The target is the core-binding (CB) domain-containing protein from Coemansia biformis: MLYTDIELQRAKDIVETCDTVSPRTKGCYSSRIATWIHFCNTCCSGDDLITEQRLADYVEWLVSSGTAEHIRQGTTHIQQVIRNQLHGVMCYWRIQNGGRTDVSDPRQGPIFAEKWQQIAGHYSHLY

The starting design is a 64-residue minibinder: MLTPRIRELLRQFRPIAEELARRRNSWEADDADMHGAAERVAAENGATPEELEALYDLVQELIA

The predicted pose of the binder on its target:
Amino acid sequence: MLYTDIELQRAKDIVETCDTVSPRTKGCYSSRIATWIHFCNTCCSGDDLITEQRLADYVEWLVSSGTAEHIRQGTTHIQQVIRNQLHGVMCYWRIQNGGRTDVSDPRQGPIFAEKWQQIAGHYSHLY
Amino acid sequence: MLTPRIRELLRQFRPIAEELARRRNSWEADDADMHGAAERVAAENGATPEELEALYDLVQELIA
């Protein structure tokens, strides 16, 4: 199970607060945010604050829980599946920060970068 | 269906979409940027909903 109906509905409600994102984009982001909320409910006692460390933990969880493999389709590389999930989560990150543009993207920080490199190395010979 | 009109729209959009996909891979662009670019190209050309959907399909292909 990727997420409950309650988690999906919450993700949809979050996405609807962003009036600068088209309906097509909202449709793409809902399931990705729902998966993040599920992670937070499962692993963070429901605290859904997005930080660099938590994104690194999320990347690890997507692999270790089998969630990324469950989402993966066809010949898509597992790291690409994870990349796609993170693009949806960042919609929520921007909402959490009130749309501020002076806050550094947590995906570009050193903690996340190291985890991202570890995932790339782990799957490079299998895909 | 690839009509001549859709082929021309894709010809215009593909280089824009490919650059955005490269920037997306390095966290410098997001899906909203790609969908917005498709919508802008469609609007500038008076595209139908079916024609816009073809541009969205290219976005999905590039991020899959």

The site is largely helical and rich in arginine. On one side, the target's Ser22, Arg24, Thr25, Tyr29 and Arg32 face the binder's second and third helices. On the other, a stretch from the target's Gln80 to His87, together with Arg94, Arg107, Phe112 and Trp116, meets the end of the binder's first helix, the following loop and the C-terminus. All structures and binding effects described here are computed, not observed.

I63Y is predicted to make the design bind worse than the start. The binder's Ile63, at the end of helix 3, makes backbone hydrogen bonds to the target's Gln80 and Asn84, and tyrosine keeps only the one to Gln80. The ring adds no packing, so its bulk may simply displace the helix end.

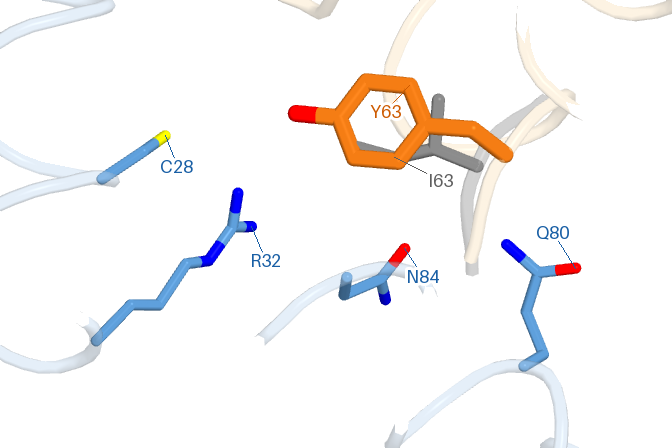
I63Y near the target's Gln80 and Asn84, with the old side chain gray, the new one orange and target residues blue. The close-ups each come from a single predicted structure, whose polar contacts are dashed; the text goes by what most predictions agree on, which may be fewer bonds.

With H35N/E39Y, predicted binding deteriorates relative to the starting design. In helix 2, the binder's His35 lies against the target's Arg24 and Thr25 and hydrogen bonds to the latter; the smaller asparagine keeps the bond but loses the packing. Tyr39 gives up the hydrogen bond from Glu39 to the target's Ser22 and finds no steady replacement. Either loss could be responsible.

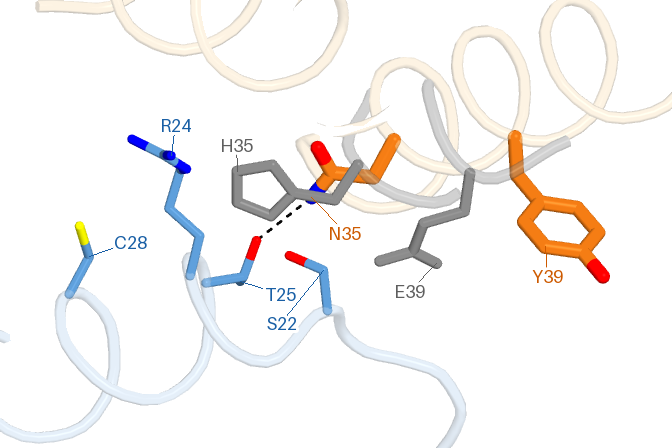
H35N/E39Y with the target's Ser22, Arg24 and Thr25.

If the binder takes on W27S/E39R, its engagement with the target is expected to be severely impaired. The complex can no longer be modelled reliably, so only the old contacts guide us. The binder's Trp27 reaches from the loop to the target's Leu86, His87, Phe112, Trp116 and nearby arginines, a space serine could hardly fill. Arg39 also replaces an acid with a positive charge facing a basic surface.

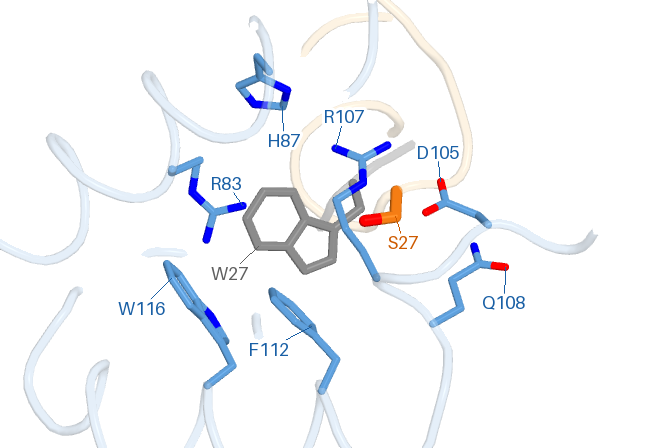
W27S with the target's Arg83, His87, Arg107, Phe112 and Trp116.

In the N25Q/A29D variant, the binder's predicted hold is far weaker, and no dependable placement emerges. Its Asn25, closing helix 1, rests against the target's Arg83, while its Ala29 only grazes the target's His87. A longer amide or a new charge might disturb the turn that presents Trp27, but the two cannot be separated.

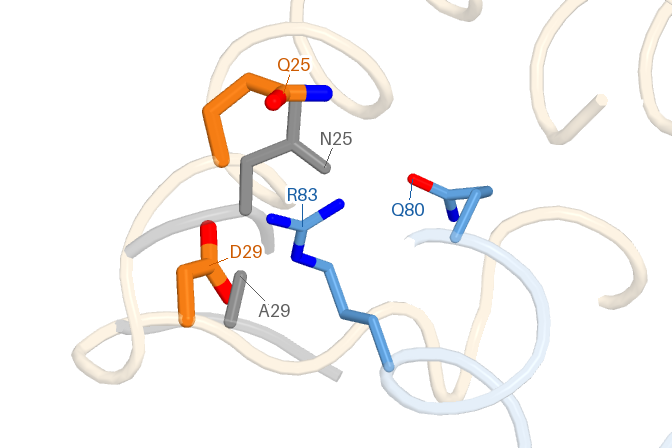
N25Q/A29D with the target's Gln80 and Arg83.

Under D31E/I63T, the modelled interaction is disfavoured. The binder's Glu31 lies against the target's Tyr29 and forms a salt bridge with Arg32, just as Asp31 does, and Thr63 keeps the backbone bonds of Ile63. Hydrogen bonding to the target's His87 shifts a little, but the contacts offer no clear explanation.

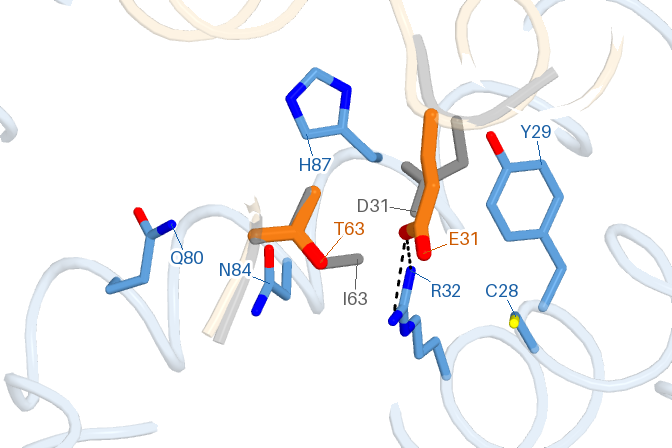
D31E/I63T with the target's Tyr29, Arg32, Gln80 and Asn84.

N25A/E39D is predicted to make the design bind much worse. Both substitutions shorten a side chain: the binder's Ala25 now only brushes the target's Arg83, and Asp39 no longer hydrogen bonds to the target's Ser22. Aspartate keeps the charge, so any cost at that position probably comes from lost reach.

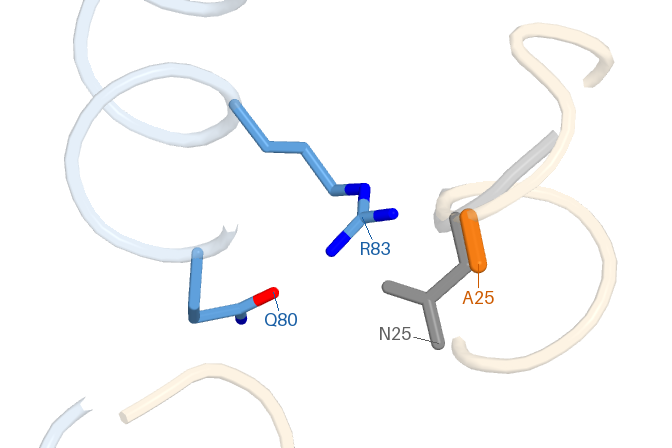
N25A with the target's Gln80 and Arg83.

With L2R/R24Y, computed binding improves, and this design becomes the current lead. The binder's Arg24, in helix 1, sits close to the target's Arg32, like charge against like. Tyrosine removes that repulsion, keeps the hydrogen bonds to the target's Asn84 and His87, and extends the packing to Arg83 and Asn84. The binder's Asp31 also gains contact with the target's Cys28 and a backbone bond to Tyr29, although Trp27 loses the target's Gln108 and Asp30 its bond to His87. Position 2 has no steady contact before or after, so Tyr24 is the likelier cause, though it is not tested alone.

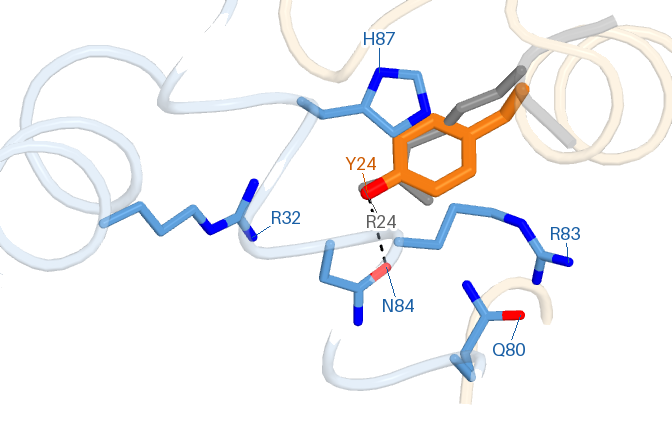
R24Y with the target's Arg32, Arg83, Asn84 and His87.

If the current lead takes on A32I, its engagement is expected to be badly impaired. The binder's Ala32, in helix 2, lightly touches the target's Val21, Thr25 and Tyr29, and isoleucine retains only a glancing contact with Tyr29. The neighbouring Asp31 comes away from the target's Cys28 and Tyr29, despite new hydrogen bonds from the binder's Asn25 and Asp30. A branched, nonpolar side chain seems to fit poorly here and may shift the helix.

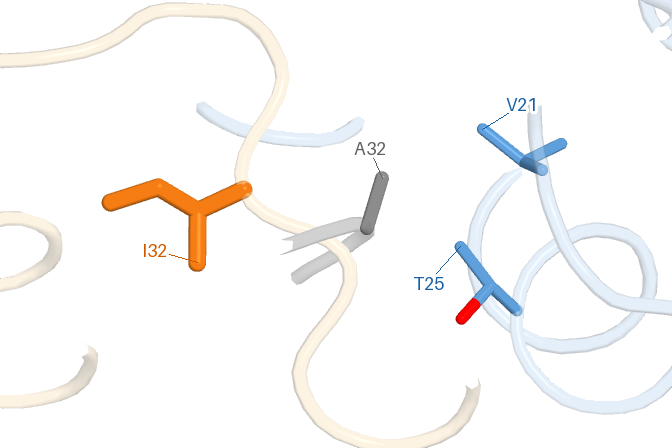
A32I with the target's Val21 and Thr25.

In the Y24V/E39H variant, the predicted hold is far weaker than the current lead's, and the binder cannot be placed with confidence. Valine has neither the ring nor the hydroxyl that Tyr24 offers the target's Arg83, Asn84 and His87. His39 meanwhile replaces the acid that bonds to the target's Ser22, so both sides of the interface may suffer.

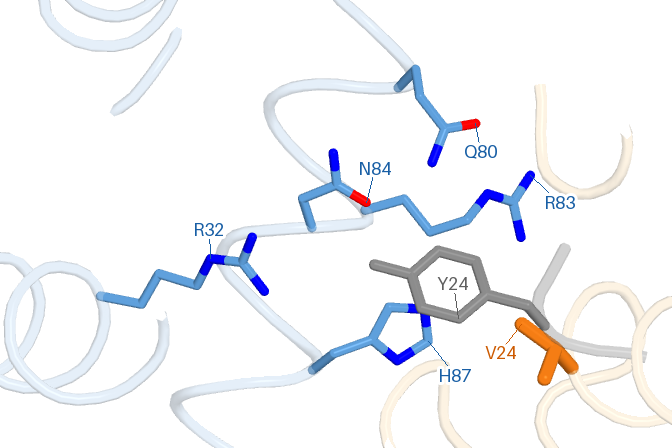
Y24V with the target's Arg83, Asn84 and His87.

Under A64S, the modelled interaction is favoured, and the serine is carried into the current lead. This is the binder's C-terminal residue, and it only skims the target's Thr76 and Gln80 as either alanine or serine. A small hydroxyl is reasonable beside these polar groups, but no new contact accounts for the gain.

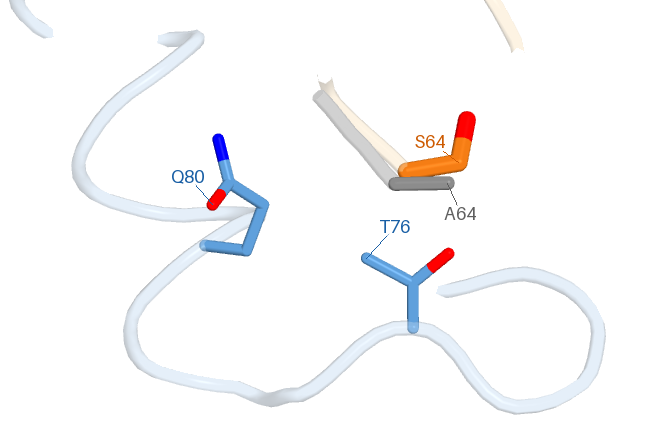
A64S with the target's Thr76 and Gln80.

A32Q/D33T is predicted to make the design bind better, and both substitutions join the current lead. Where alanine hardly reaches the target, the binder's Gln32 fits against Val21, Ser22 and Thr25, hydrogen bonding to Thr25 and to both the side chain and backbone of Ser22. Unlike isoleucine, glutamine is unbranched near the backbone and ends in an amide that can satisfy this polar edge. Position 33 makes no steady contact either way, so the evidence points to Gln32 without isolating it.

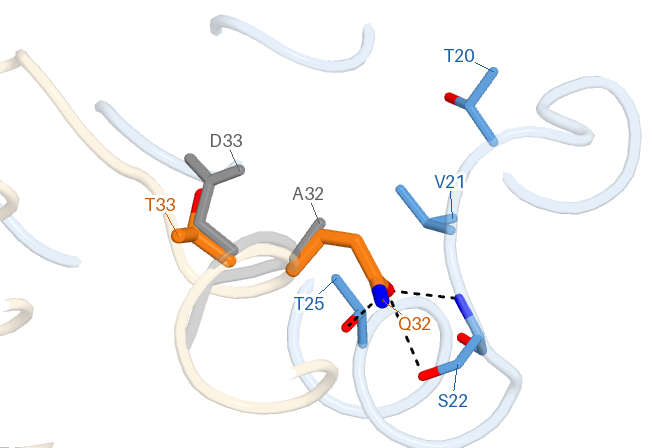
A32Q/D33T with the target's Thr20, Val21, Ser22 and Thr25.

With N25V/W27F, predicted binding deteriorates against the current lead. The binder's Val25 still lies against the target's Arg83, now hydrogen bonding through backbone. Phe27 keeps the target's Arg83, Arg107, Phe112 and Trp116 but loses Leu86 and His87. The smaller ring appears to fill only part of the space that tryptophan occupies, though the valine may contribute too.

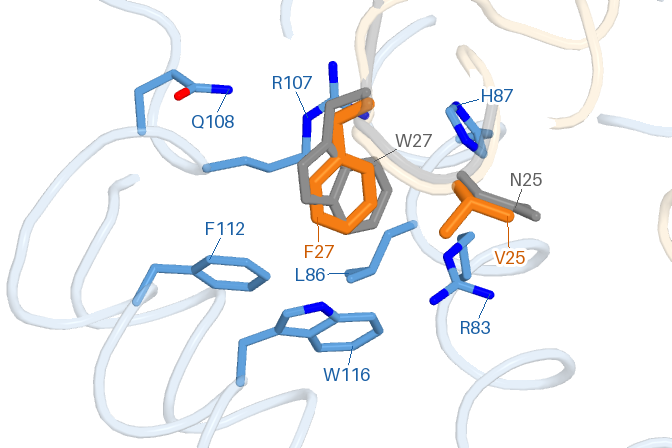
W27F/N25V with the target's Arg83, Leu86, His87, Phe112 and Trp116.

If the binder takes on Q32P/S64G, its engagement is expected to be strongly impaired. Pro32 sits against the target's Thr25 and Tyr29 but makes none of glutamine's hydrogen bonds, and it may distort the start of helix 2; next door, Asp31 loses the target's Cys28 and its backbone bond to Tyr29. Gly64 remains at the fringe of the interface, so the proline is the more plausible cause.

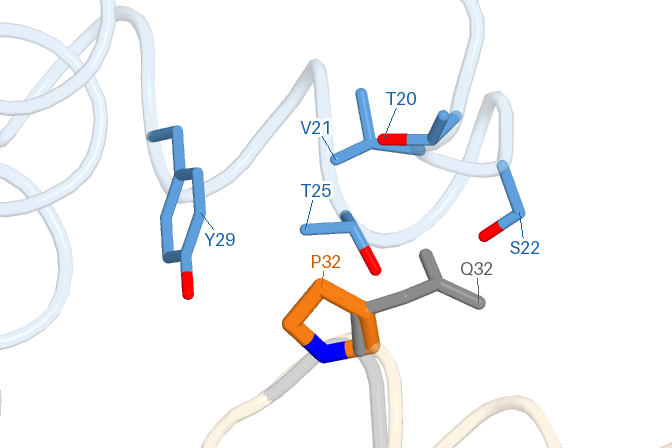
Q32P with the target's Val21, Ser22, Thr25 and Tyr29.

In the Y24Q/S64T variant, the modelled hold is much weaker. The binder's Gln24 stays with the target's His87 but lets go of Arg83 and Asn84, while Thr64 is as loosely engaged as serine. Glutamine avoids a charge clash just as tyrosine does, which suggests that the ring's broad surface also matters.

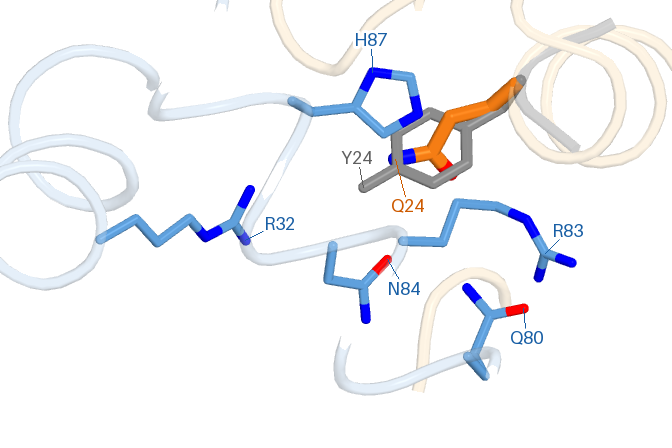
Y24Q with the target's Arg83, Asn84 and His87.

Under Y24E, the predicted interaction is strongly disfavoured. The binder's Glu24 makes a salt bridge with the target's Arg83 and hydrogen bonds to Gln80 and His87, yet loses Asn84 and the packing against Arg83. The binder's Asn25 and Asp31 lose contacts as well. This single substitution shows the value of Tyr24 directly: even beside an arginine, a complementary charge apparently cannot replace the fit of the ring.

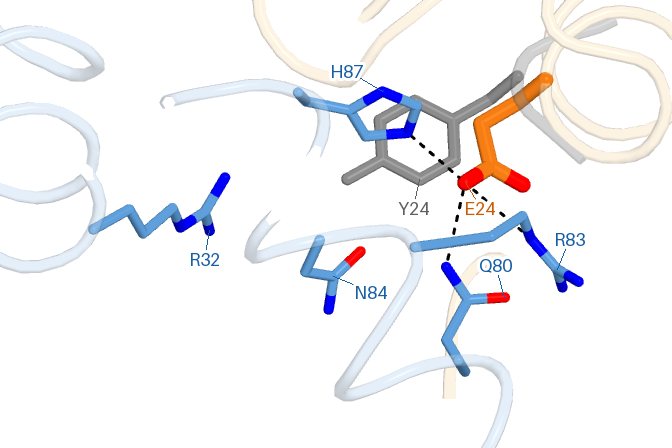
Y24E with the target's Arg32, Gln80, Arg83, Asn84 and His87.

I63L is predicted to leave binding about the same, and the current lead keeps isoleucine. The binder's Leu63 retains the backbone bond to the target's Asn84 but drops the one to Gln80, and Tyr24 no longer lies against Asn84. A side chain of the same size and character seems tolerable, and these small losses carry no evident cost.

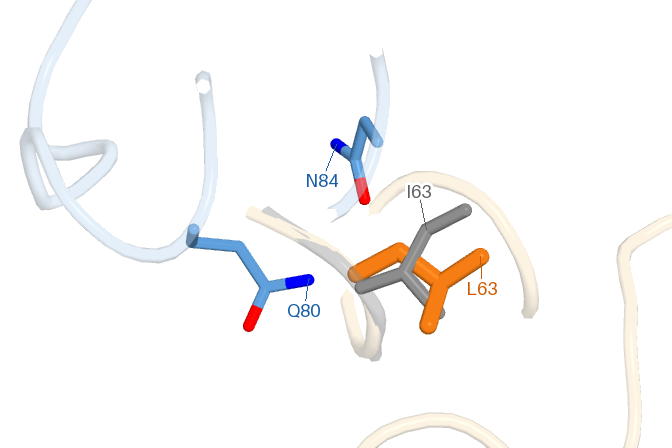
I63L with the target's Gln80 and Asn84.

With W27H/Y56N, computed binding deteriorates sharply, leaving no trustworthy model of the complex. Histidine is smaller and more polar than the binder's Trp27, probably a poor match for the target's Leu86, Phe112 and Trp116. In helix 3, Asn56 removes the ring that lies against the target's Arg24. Either change could unseat the binder.

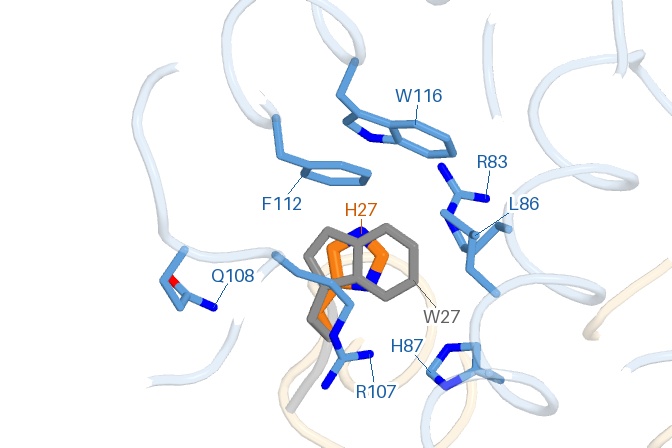
W27H, laid onto the earlier design's pose, with the target's Leu86, His87, Phe112 and Trp116.

If the binder takes on E53S/I63A, its engagement is expected to be impaired. Ser53, in helix 3, loses the salt bridge that Glu53 makes with the target's Arg24. Ala63 keeps the backbone bond to the target's Gln80 but not to Asn84. Both ends of this helix's contact with the target are loosened, and their shares are unknown.

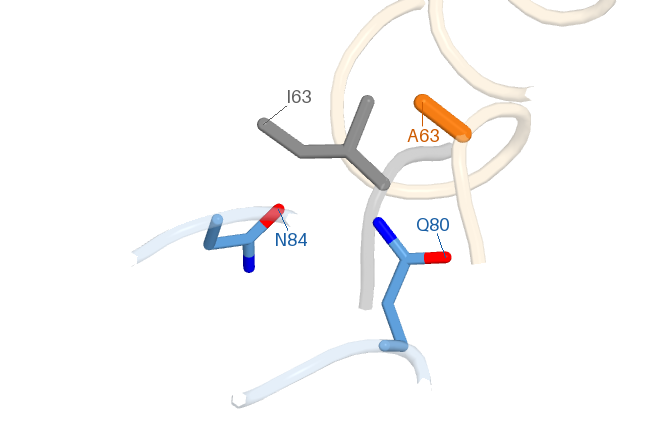
I63A with the target's Gln80 and Asn84.

In the Y24R/Y56L variant, the predicted hold is far weaker than the current lead's. Restoring arginine at binder position 24 brings back the like charge near the target's Arg32 and gives up the packing against Arg83 and Asn84. The binder's Asp31 and Gln32 also lose contacts. Leu56 still meets the target's Arg24, which gains a salt bridge from the binder's Asp57, so the returning arginine looks the likelier cause.

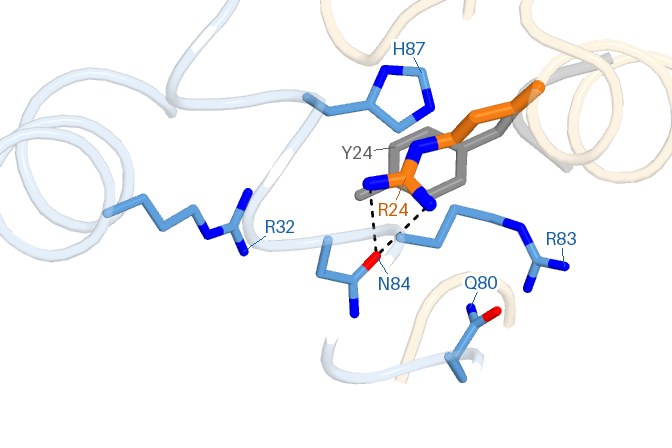
Y24R with the target's Arg32, Arg83, Asn84 and His87.

The best design overall carries L2R/R24Y/A32Q/D33T/A64S. It is predicted to bind far better than the start, with a confidently modelled interface.

Its sequence is: MRTPRIRELLRQFRPIAEELARRYNSWEADDQTMHGAAERVAAENGATPEELEALYDLVQELIS

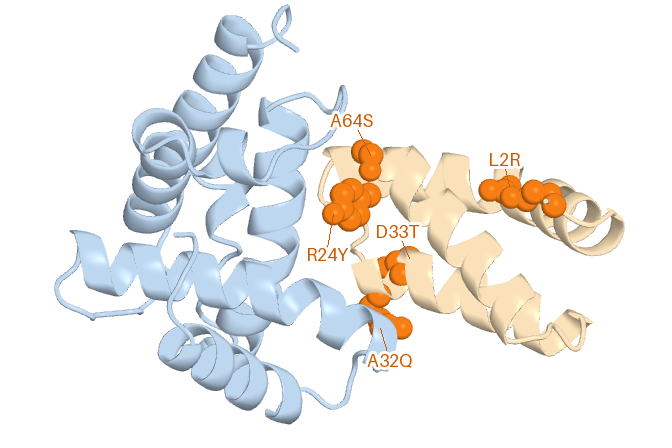
The whole final complex, with the target pale blue, the binder pale orange and the side chains that differ from the start as orange spheres.

The predictions favour two large aromatic residues on the binder: Tyr24 against the target's Arg83, Asn84 and His87, and Trp27 reaching Leu86, Phe112 and Trp116, with Asn25 between them bonding to Arg83. Across the site, they favour an unbranched amide at binder position 32 for the target's Ser22 and Thr25, supported by His35 and the full length of Glu39. The binder's Asp30, Asp31 and Glu53 pair with the target's Arg94, Arg32 and Arg24 respectively, and Tyr56 lies against that last arginine. Isoleucine or leucine suits position 63, and serine is preferred to alanine at 64.

They disfavour a charge of either sign or a nonaromatic residue at 24, smaller side chains at 27, isoleucine or proline at 32, and tyrosine at 63, although several of these lessons rest on paired substitutions. Basic as this surface is, a new salt bridge is not expected to repay the loss of a well-fitted ring.